Side-chain replacements in a nanobody against an anti-sigma factor antagonist

The target was an anti-sigma factor antagonist from Chrysiogenaceae, possibly a single domain of it.

Target sequence: MNKTVKNGVLVYQLAGEIEAKAGKALSSQIKTDLGSVAPSALLNFQDVTYMNSAGLRELIDIVKYCNKSGHKLKISNLPEDIREMFEFTNLTRVFAIFDTESQALASY

Starting nanobody, numbered sequentially along the chain: QVQLQESGGGLVQAGGSLRLSCVASGRTLSKQDYVWFRQAPGKERKFVAAILDSLTLYAESVKGRFTISRDNAKNTVHLQMNSLKPEDTAVYYCHSWRSRGRLYYWGKGTQVTVSS

The predicted pose of the binder on its target:
Amino acid sequence: MNKTVKNGVLVYQLAGEIEAKAGKALSSQIKTDLGSVAPSALLNFQDVTYMNSAGLRELIDIVKYCNKSGHKLKISNLPEDIREMFEFTNLTRVFAIFDTESQALASY
Amino acid sequence: QVQLQESGGGLVQAGGSLRLSCVASGRTLSKQDYVWFRQAPGKERKFVAAILDSLTLYAESVKGRFTISRDNAKNTVHLQMNSLKPEDTAVYYCHSWRSRGRLYYWGKGTQVTVSS
């Protein structure tokens, strides 16, 4: 998992499969980083190849954490099959989703 | 090829209950993600509830009244609908997919009619 700071936002470059283990690792890292490093996070899914319901559960928990703590969490570059999962489950109303990283960064 | 068949619809008075079933048949995986949608006459199809493994999600208009559940042994998903209202009148569709391979399946629907 690669992290950079862009325009005051902590950008996570996610890759590979997001399942229970990877989702929990991401959640822990975000909670640590947002508590001490930056007020906002962006998850870039460009290199993500797969996500299951356990991974999605961890993403939902991260959004809940951010909403409660006043931090902004946004998502960009969803692969089509993952975007469809969000759409089928009506989660596009829960997550701030952008087509590109640049669009997401401009929205802060 | 997976076939989805909804059942359990019918006519019920407001305040009543119905239990919908969606049975998956054919040569497919026993573990899939399921969504119920509904479509009232002349309206767009709308999300009702989803079950993703152990994660359940509900439309705000049905929270507390509807419950989605799964019986993996029977390849069946249920939608328990309590405290039904006339605005719940619609054709209810079951939809299933696999997160890997992007396989999508739709049922033919079952009519639910709630009279006042």

All structures and binding outcomes here were computed predictions, and none came from an experiment.

The first trial introduced leucine in place of the binder's Arg100, and the result was a decline in predicted binding. This CDR3 arginine had formed a salt bridge with the target's Glu17 and rested against its Tyr50, both in loops. The variant could not be placed reliably on the target. Leucine has neither arginine's charge nor its reach, which probably explained the loss. The starting sequence remained the working design.

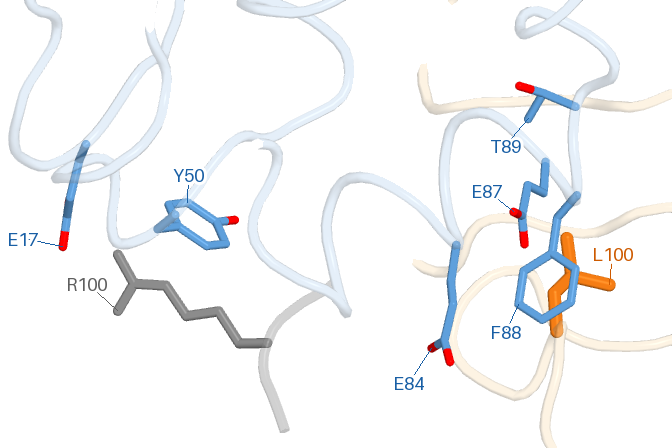
Leucine in place of Arg100, overlaid on the earlier pose near target Glu17 and Tyr50, with the old side chain gray, the new one orange and the target's residues blue. Each close-up shows one of several predicted models, with close polar atoms joined by dashes; some don't hold up in repeat predictions, and the text doesn't count them.

Lysine in place of Arg102, together with leucine in place of Tyr104, left the modelled hold on the target looser. In the binder's CDR3, Arg102 had lain against the target's Asp81, while Tyr104 hydrogen-bonded to its Glu84 and touched its Phe88. Lysine preserved the charge and leucine some hydrophobic bulk, yet no dependable pose emerged. Neither replacement could be blamed alone, and both were dropped.

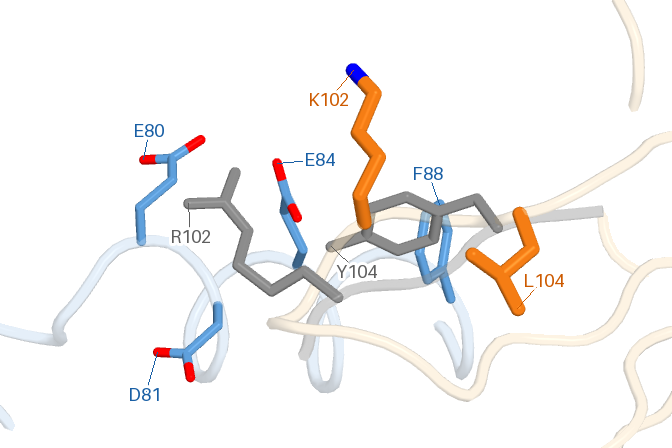
Lysine in place of Arg102 and leucine in place of Tyr104, overlaid on the earlier pose near target Asp81, Glu84 and Phe88.

Valine in place of Asp53, in the binder's CDR2, was likely a setback for predicted binding. The aspartate had only grazed the target's Ser53, so its contacts did little to explain why the variant's position became uncertain. Valine may have been a poor neighbor for a serine hydroxyl, or may have altered the loop's shape. Aspartate stayed.

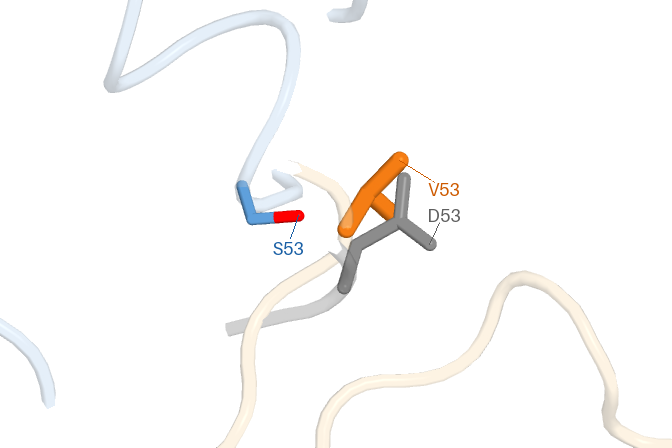
Valine in place of Asp53, beside target Ser53.

Introducing isoleucine in place of Leu55 and histidine in place of Tyr104 brought a drop in computed binding. The binder's Leu55, in CDR2, had brushed Leu56, Arg57 and Ile60 on a target helix, and Tyr104 had engaged the target's Glu84 and Phe88. Isoleucine branches closer to the backbone than leucine, and histidine is shorter than tyrosine. With no trustworthy pose and two changes at once, the cause was unresolved, and the pair was discarded.

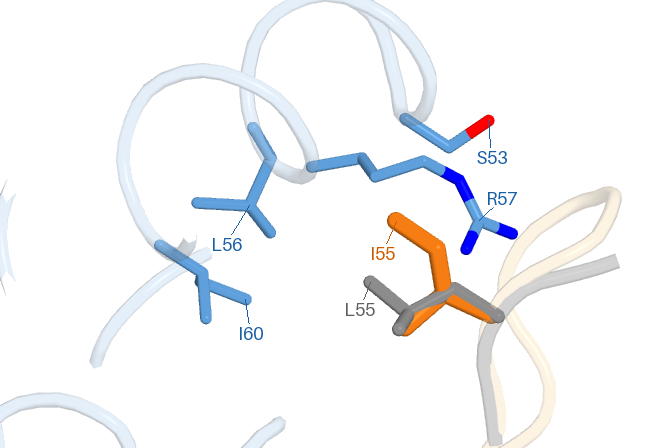
Isoleucine in place of Leu55, overlaid on the earlier pose near target Leu56, Arg57 and Ile60.

Phenylalanine in place of the binder's Tyr104 left the predicted grip weaker than the working design's. This removed only the hydroxyl that had bonded to the target's Glu84, keeping a ring that could meet its Phe88, but the model found no convincing arrangement. A wholly nonpolar side chain may have been ill suited to a spot beside a carboxylate. The replacement was not kept.

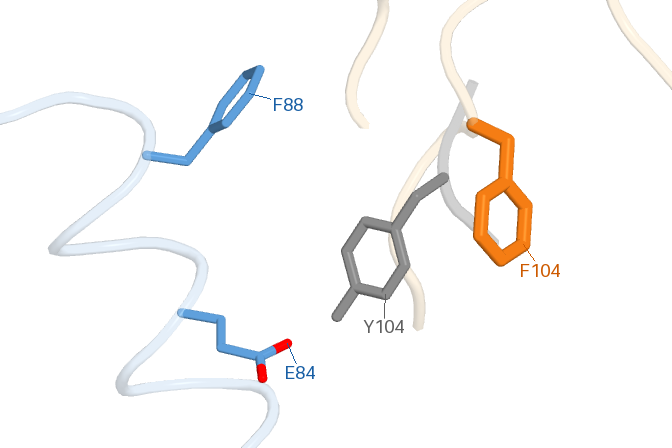
Phenylalanine in place of Tyr104, beside target Glu84 and Phe88.

Tyrosine in place of Asp33, along with phenylalanine in place of Leu55, was likely an improvement in modelled binding. Asp33, in the binder's CDR1, had made no consistent contact. Tyrosine reached across to hydrogen-bond with the backbone of the target's Ser53 and to settle against that residue and Met85. The binder's Phe55 leaned on the target's Arg57 and Ile60, which leucine had only skimmed. Both positions gained contacts, so this trial could not divide the credit. The double variant became the working design.

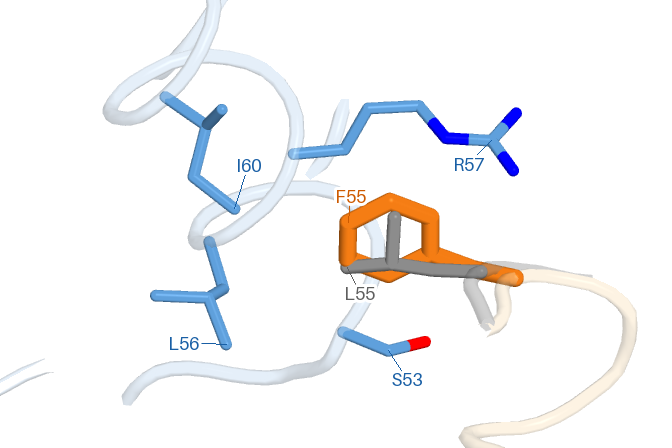
Phenylalanine in place of Leu55, beside target Leu56, Arg57 and Ile60.

Introducing asparagine in place of Ser99, in the binder's CDR3, gave no real shift in predicted binding. Serine had hydrogen-bonded to the target's Tyr50. Asparagine kept that bond and also pressed against the target's Tyr50 and Asn52. Either small polar side chain apparently sufficed, and the extra contact brought no clear benefit, so serine stayed.

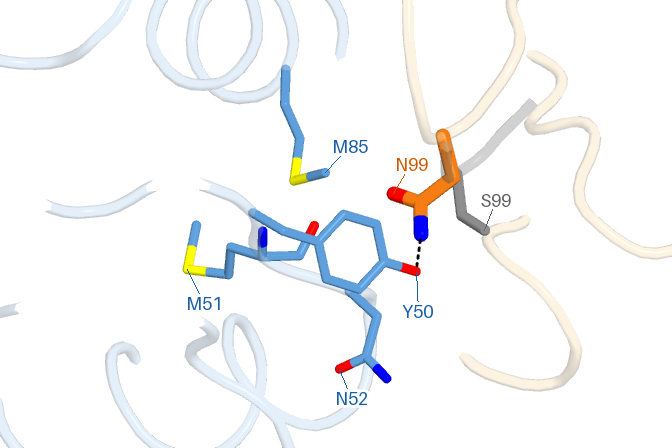
Asparagine in place of Ser99, beside target Tyr50 and Asn52.

Glycine in place of the binder's Arg100 left the computed hold far looser. With no side chain, nothing remained at this position to pair with the target's Glu17 or cover its Tyr50, and the complex could not be modelled with confidence. Glycine may also have made CDR3 more flexible. Arginine was retained.

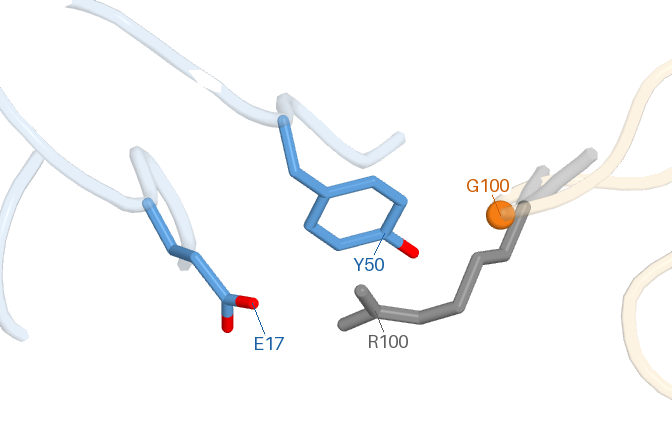
Glycine in place of Arg100, overlaid on the earlier pose near target Glu17 and Tyr50.

Methionine in place of the binder's Tyr33 was likely a major setback for predicted binding, and it yielded no reliable pose. Methionine offers hydrophobic bulk, but it cannot reproduce tyrosine's hydrogen bond to the backbone of the target's Ser53, and it has no flat ring to lay against Ser53 and Met85. The working design seemed to depend on one or both features, and it kept tyrosine.

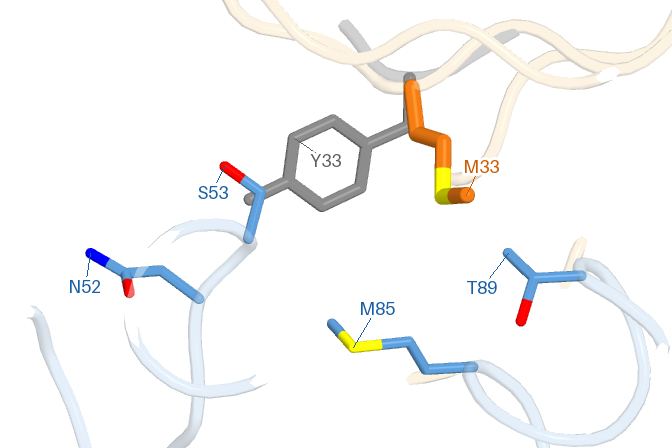
Methionine in place of Tyr33, overlaid on the earlier pose near target Ser53 and Met85.

Introducing histidine in place of the binder's Tyr104, this time alone, produced a gain in predicted binding. Histidine still met the target's Phe88, but the hydrogen bond to its Glu84 was absent from this model, and the binder's Val35 eased away from Phe88. The contacts therefore did not explain the gain, though a smaller polar ring may have fitted better. Histidine had earlier been part of an unfavorable pair, so either its partner or the different background had presumably mattered there. His104 joined the working design.

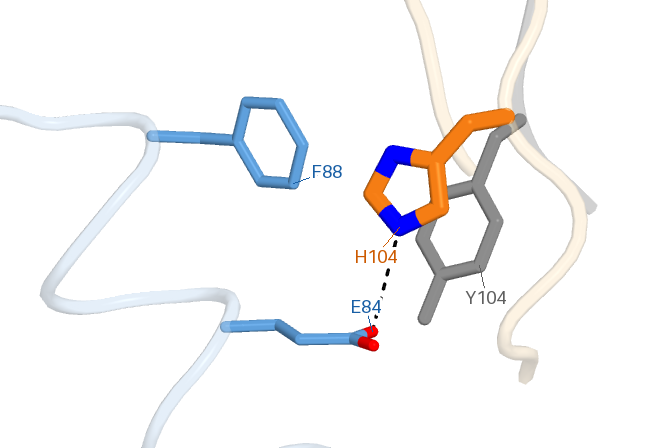
Histidine in place of Tyr104, beside target Glu84 and Phe88.

Asparagine in place of the binder's Ser99, tried on this updated design, left the modelled hold about as it was. It again preserved the hydrogen bond to the target's Tyr50 and added some contact with that residue, though now without Asn52. The added bulk still seemed unimportant, and serine was kept.

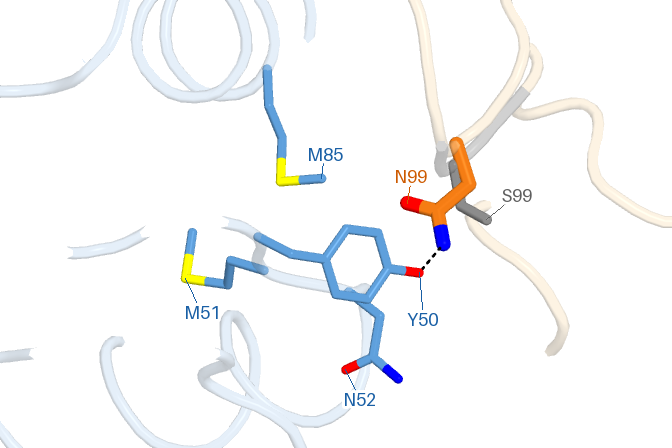
Asparagine in place of Ser99, shown with target Tyr50, Met51 and Asn52.

Alanine in place of the binder's Arg100 was likely a large step backward in computed binding, with no credible placement on the target. A methyl group could supply neither the salt bridge to the target's Glu17 nor the long surface against its Tyr50. Since alanine is less flexible than glycine, this pointed to the missing arginine side chain as the common problem. The working design was unchanged.

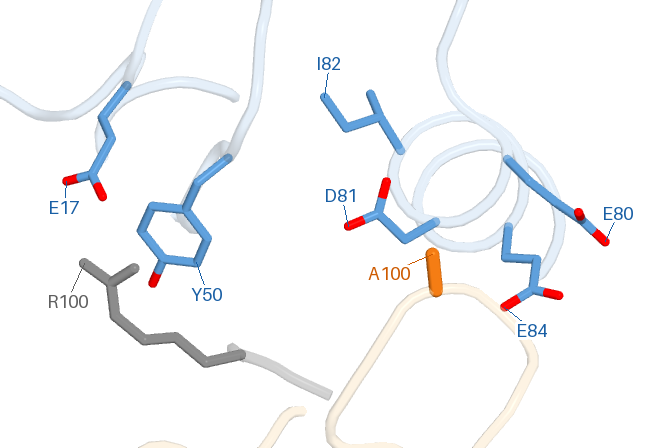
Alanine in place of Arg100, overlaid on the earlier pose near target Glu17 and Tyr50.

Introducing serine in place of Val35 and threonine in place of His104 made little difference to predicted binding. At the binder's position 35, in CDR1, serine just skirted the target's Phe88, as valine had. Threonine took over histidine's contact with Phe88, and the binder's Trp97 picked up a contact with the target's Thr89. A ring at 104 thus appeared dispensable, at least in this combination. Neither replacement was carried forward.

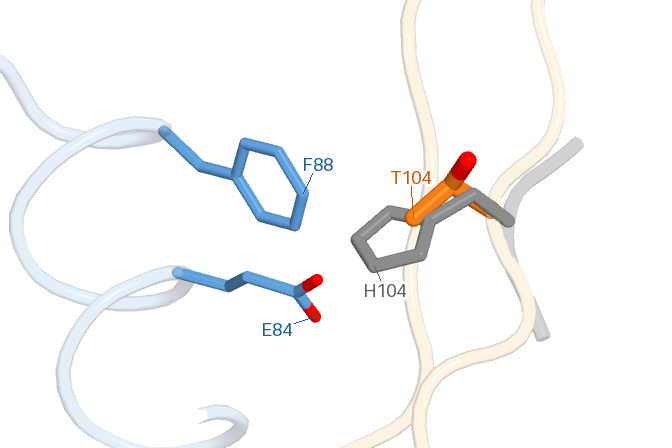
Threonine in place of His104, beside target Glu84 and Phe88.

Asparagine in place of the binder's Leu52 left the predicted grip much weaker. This CDR2 leucine had nestled against the target's Ser53 and Thr89, and without it the model settled on no firm pose. Asparagine is similar in size, so polarity was the likelier issue: burying an amide is costly unless it finds hydrogen-bond partners. Leucine stayed.

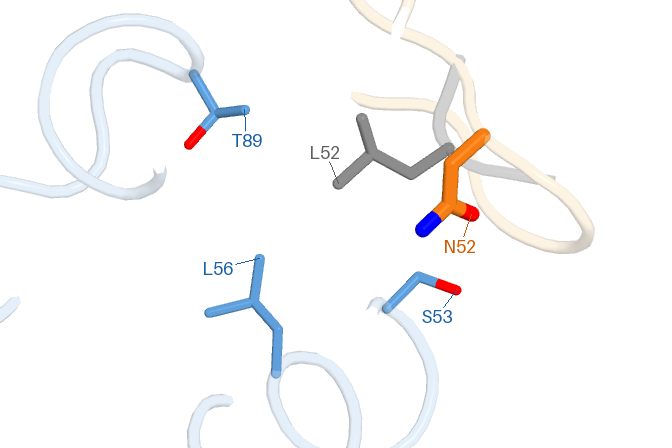
Asparagine in place of Leu52, overlaid on the earlier pose near target Ser53 and Thr89.

Leucine in place of the binder's Phe55, restoring the starting residue, was likely a large improvement in modelled binding. Phenylalanine had contacted the target's Arg57 and Ile60, while leucine now fitted against both and Leu56 as well. The binder's Asp53 gained contact with the target's Ser53, and the binder's Ser54 hydrogen-bonded to Arg57 through both backbone and side chain, although its Leu52 lost touch with Ser53. The smaller residue probably let CDR2 seat better against the helix. This also suggested that Tyr33 had driven the earlier paired gain. Leucine went into the working design.

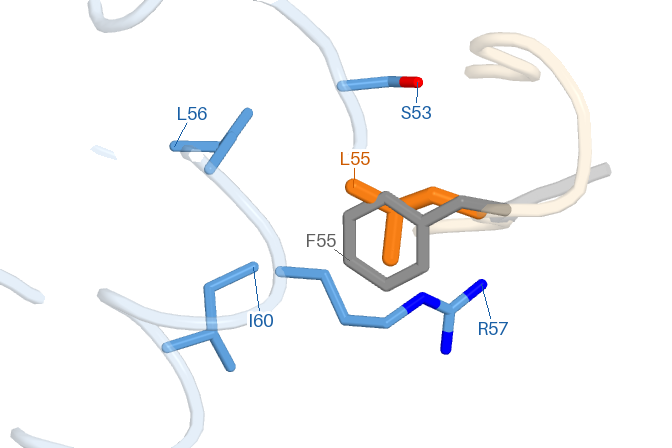
Leucine in place of Phe55, beside target Leu56, Arg57 and Ile60.

Introducing valine in place of Leu103, in the binder's CDR3, brought no appreciable change in computed binding. Neither residue made lasting contact with the target, which plausibly explained the indifference. The binder's Leu52 regained its contact with the target's Ser53, without evident benefit. The replacement was not adopted.

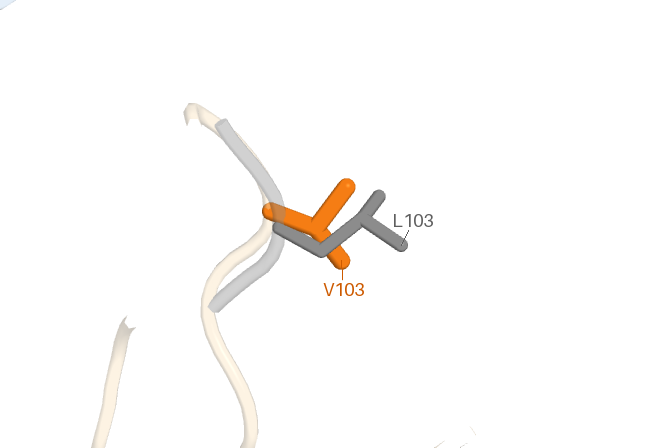
Valine in place of Leu103, with no target residue close enough to be drawn.

Glycine in place of the binder's Arg100, tested on the current working design, left the predicted hold looser. Arginine had by now been forming salt bridges with both Glu17 and Glu19 of the target, besides lying against its Tyr50. Glycine kept only a glancing contact with Tyr50. The variant still had a pose and the penalty was smaller than before, perhaps because the rest of the interface was better anchored. Arginine stayed.

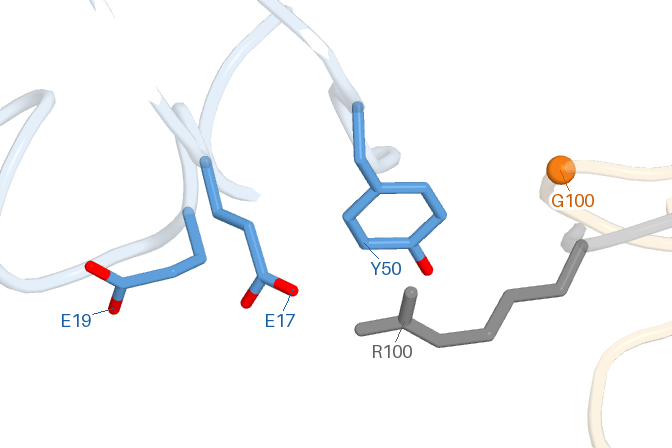
Glycine in place of Arg100, beside target Glu17, Glu19 and Tyr50.

The best design overall carried just two net replacements, tyrosine in place of Asp33 and histidine in place of Tyr104. It was predicted to bind far better than the start, and its interface was modelled with confidence.

Final nanobody: QVQLQESGGGLVQAGGSLRLSCVASGRTLSKQYYVWFRQAPGKERKFVAAILDSLTLYAESVKGRFTISRDNAKNTVHLQMNSLKPEDTAVYYCHSWRSRGRLHYWGKGTQVTVSS

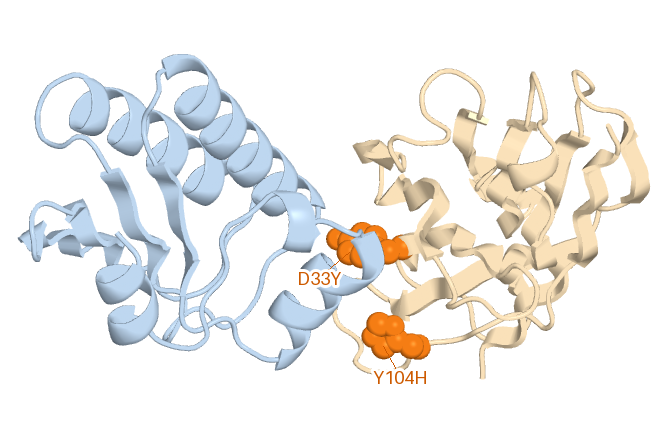
The whole final complex, with the target pale blue, the binder pale orange and the side chains that differ from the start as orange spheres.

The predictions favored a binder that surrounded the target's helical Phe88 with aromatic side chains, supplied in the final model by Phe37, His95, Trp97, His104 and Trp106. Next to it, the binder's Phe47, Leu52 and Leu57 covered the target's Thr89, with Phe47 also reaching Asn90 and Leu57 reaching Leu91. Most of these positions were never varied, so their roles rested on modelled contacts alone. At 104, histidine was preferred once Tyr33 was present, and in the final model it did hydrogen-bond to the target's Glu84.

The clearest predicted preferences were for tyrosine at the binder's position 33, to meet the target's Ser53 and Met85; leucine at 52; leucine at 55, against the target's Leu56, Arg57 and Ile60; and long, positively charged arginine at 100, for the target's Glu17, Glu19 and Tyr50. The binder's Asp53 and Ser54 added hydrogen bonds to the target's Ser53 and Arg57, respectively, while its positions 99 and 103 tolerated the conservative replacements tried. The predictions argued against uncharged residues at 100, methionine at 33, a polar amide at 52, valine at 53, and phenylalanine at either 55 or 104.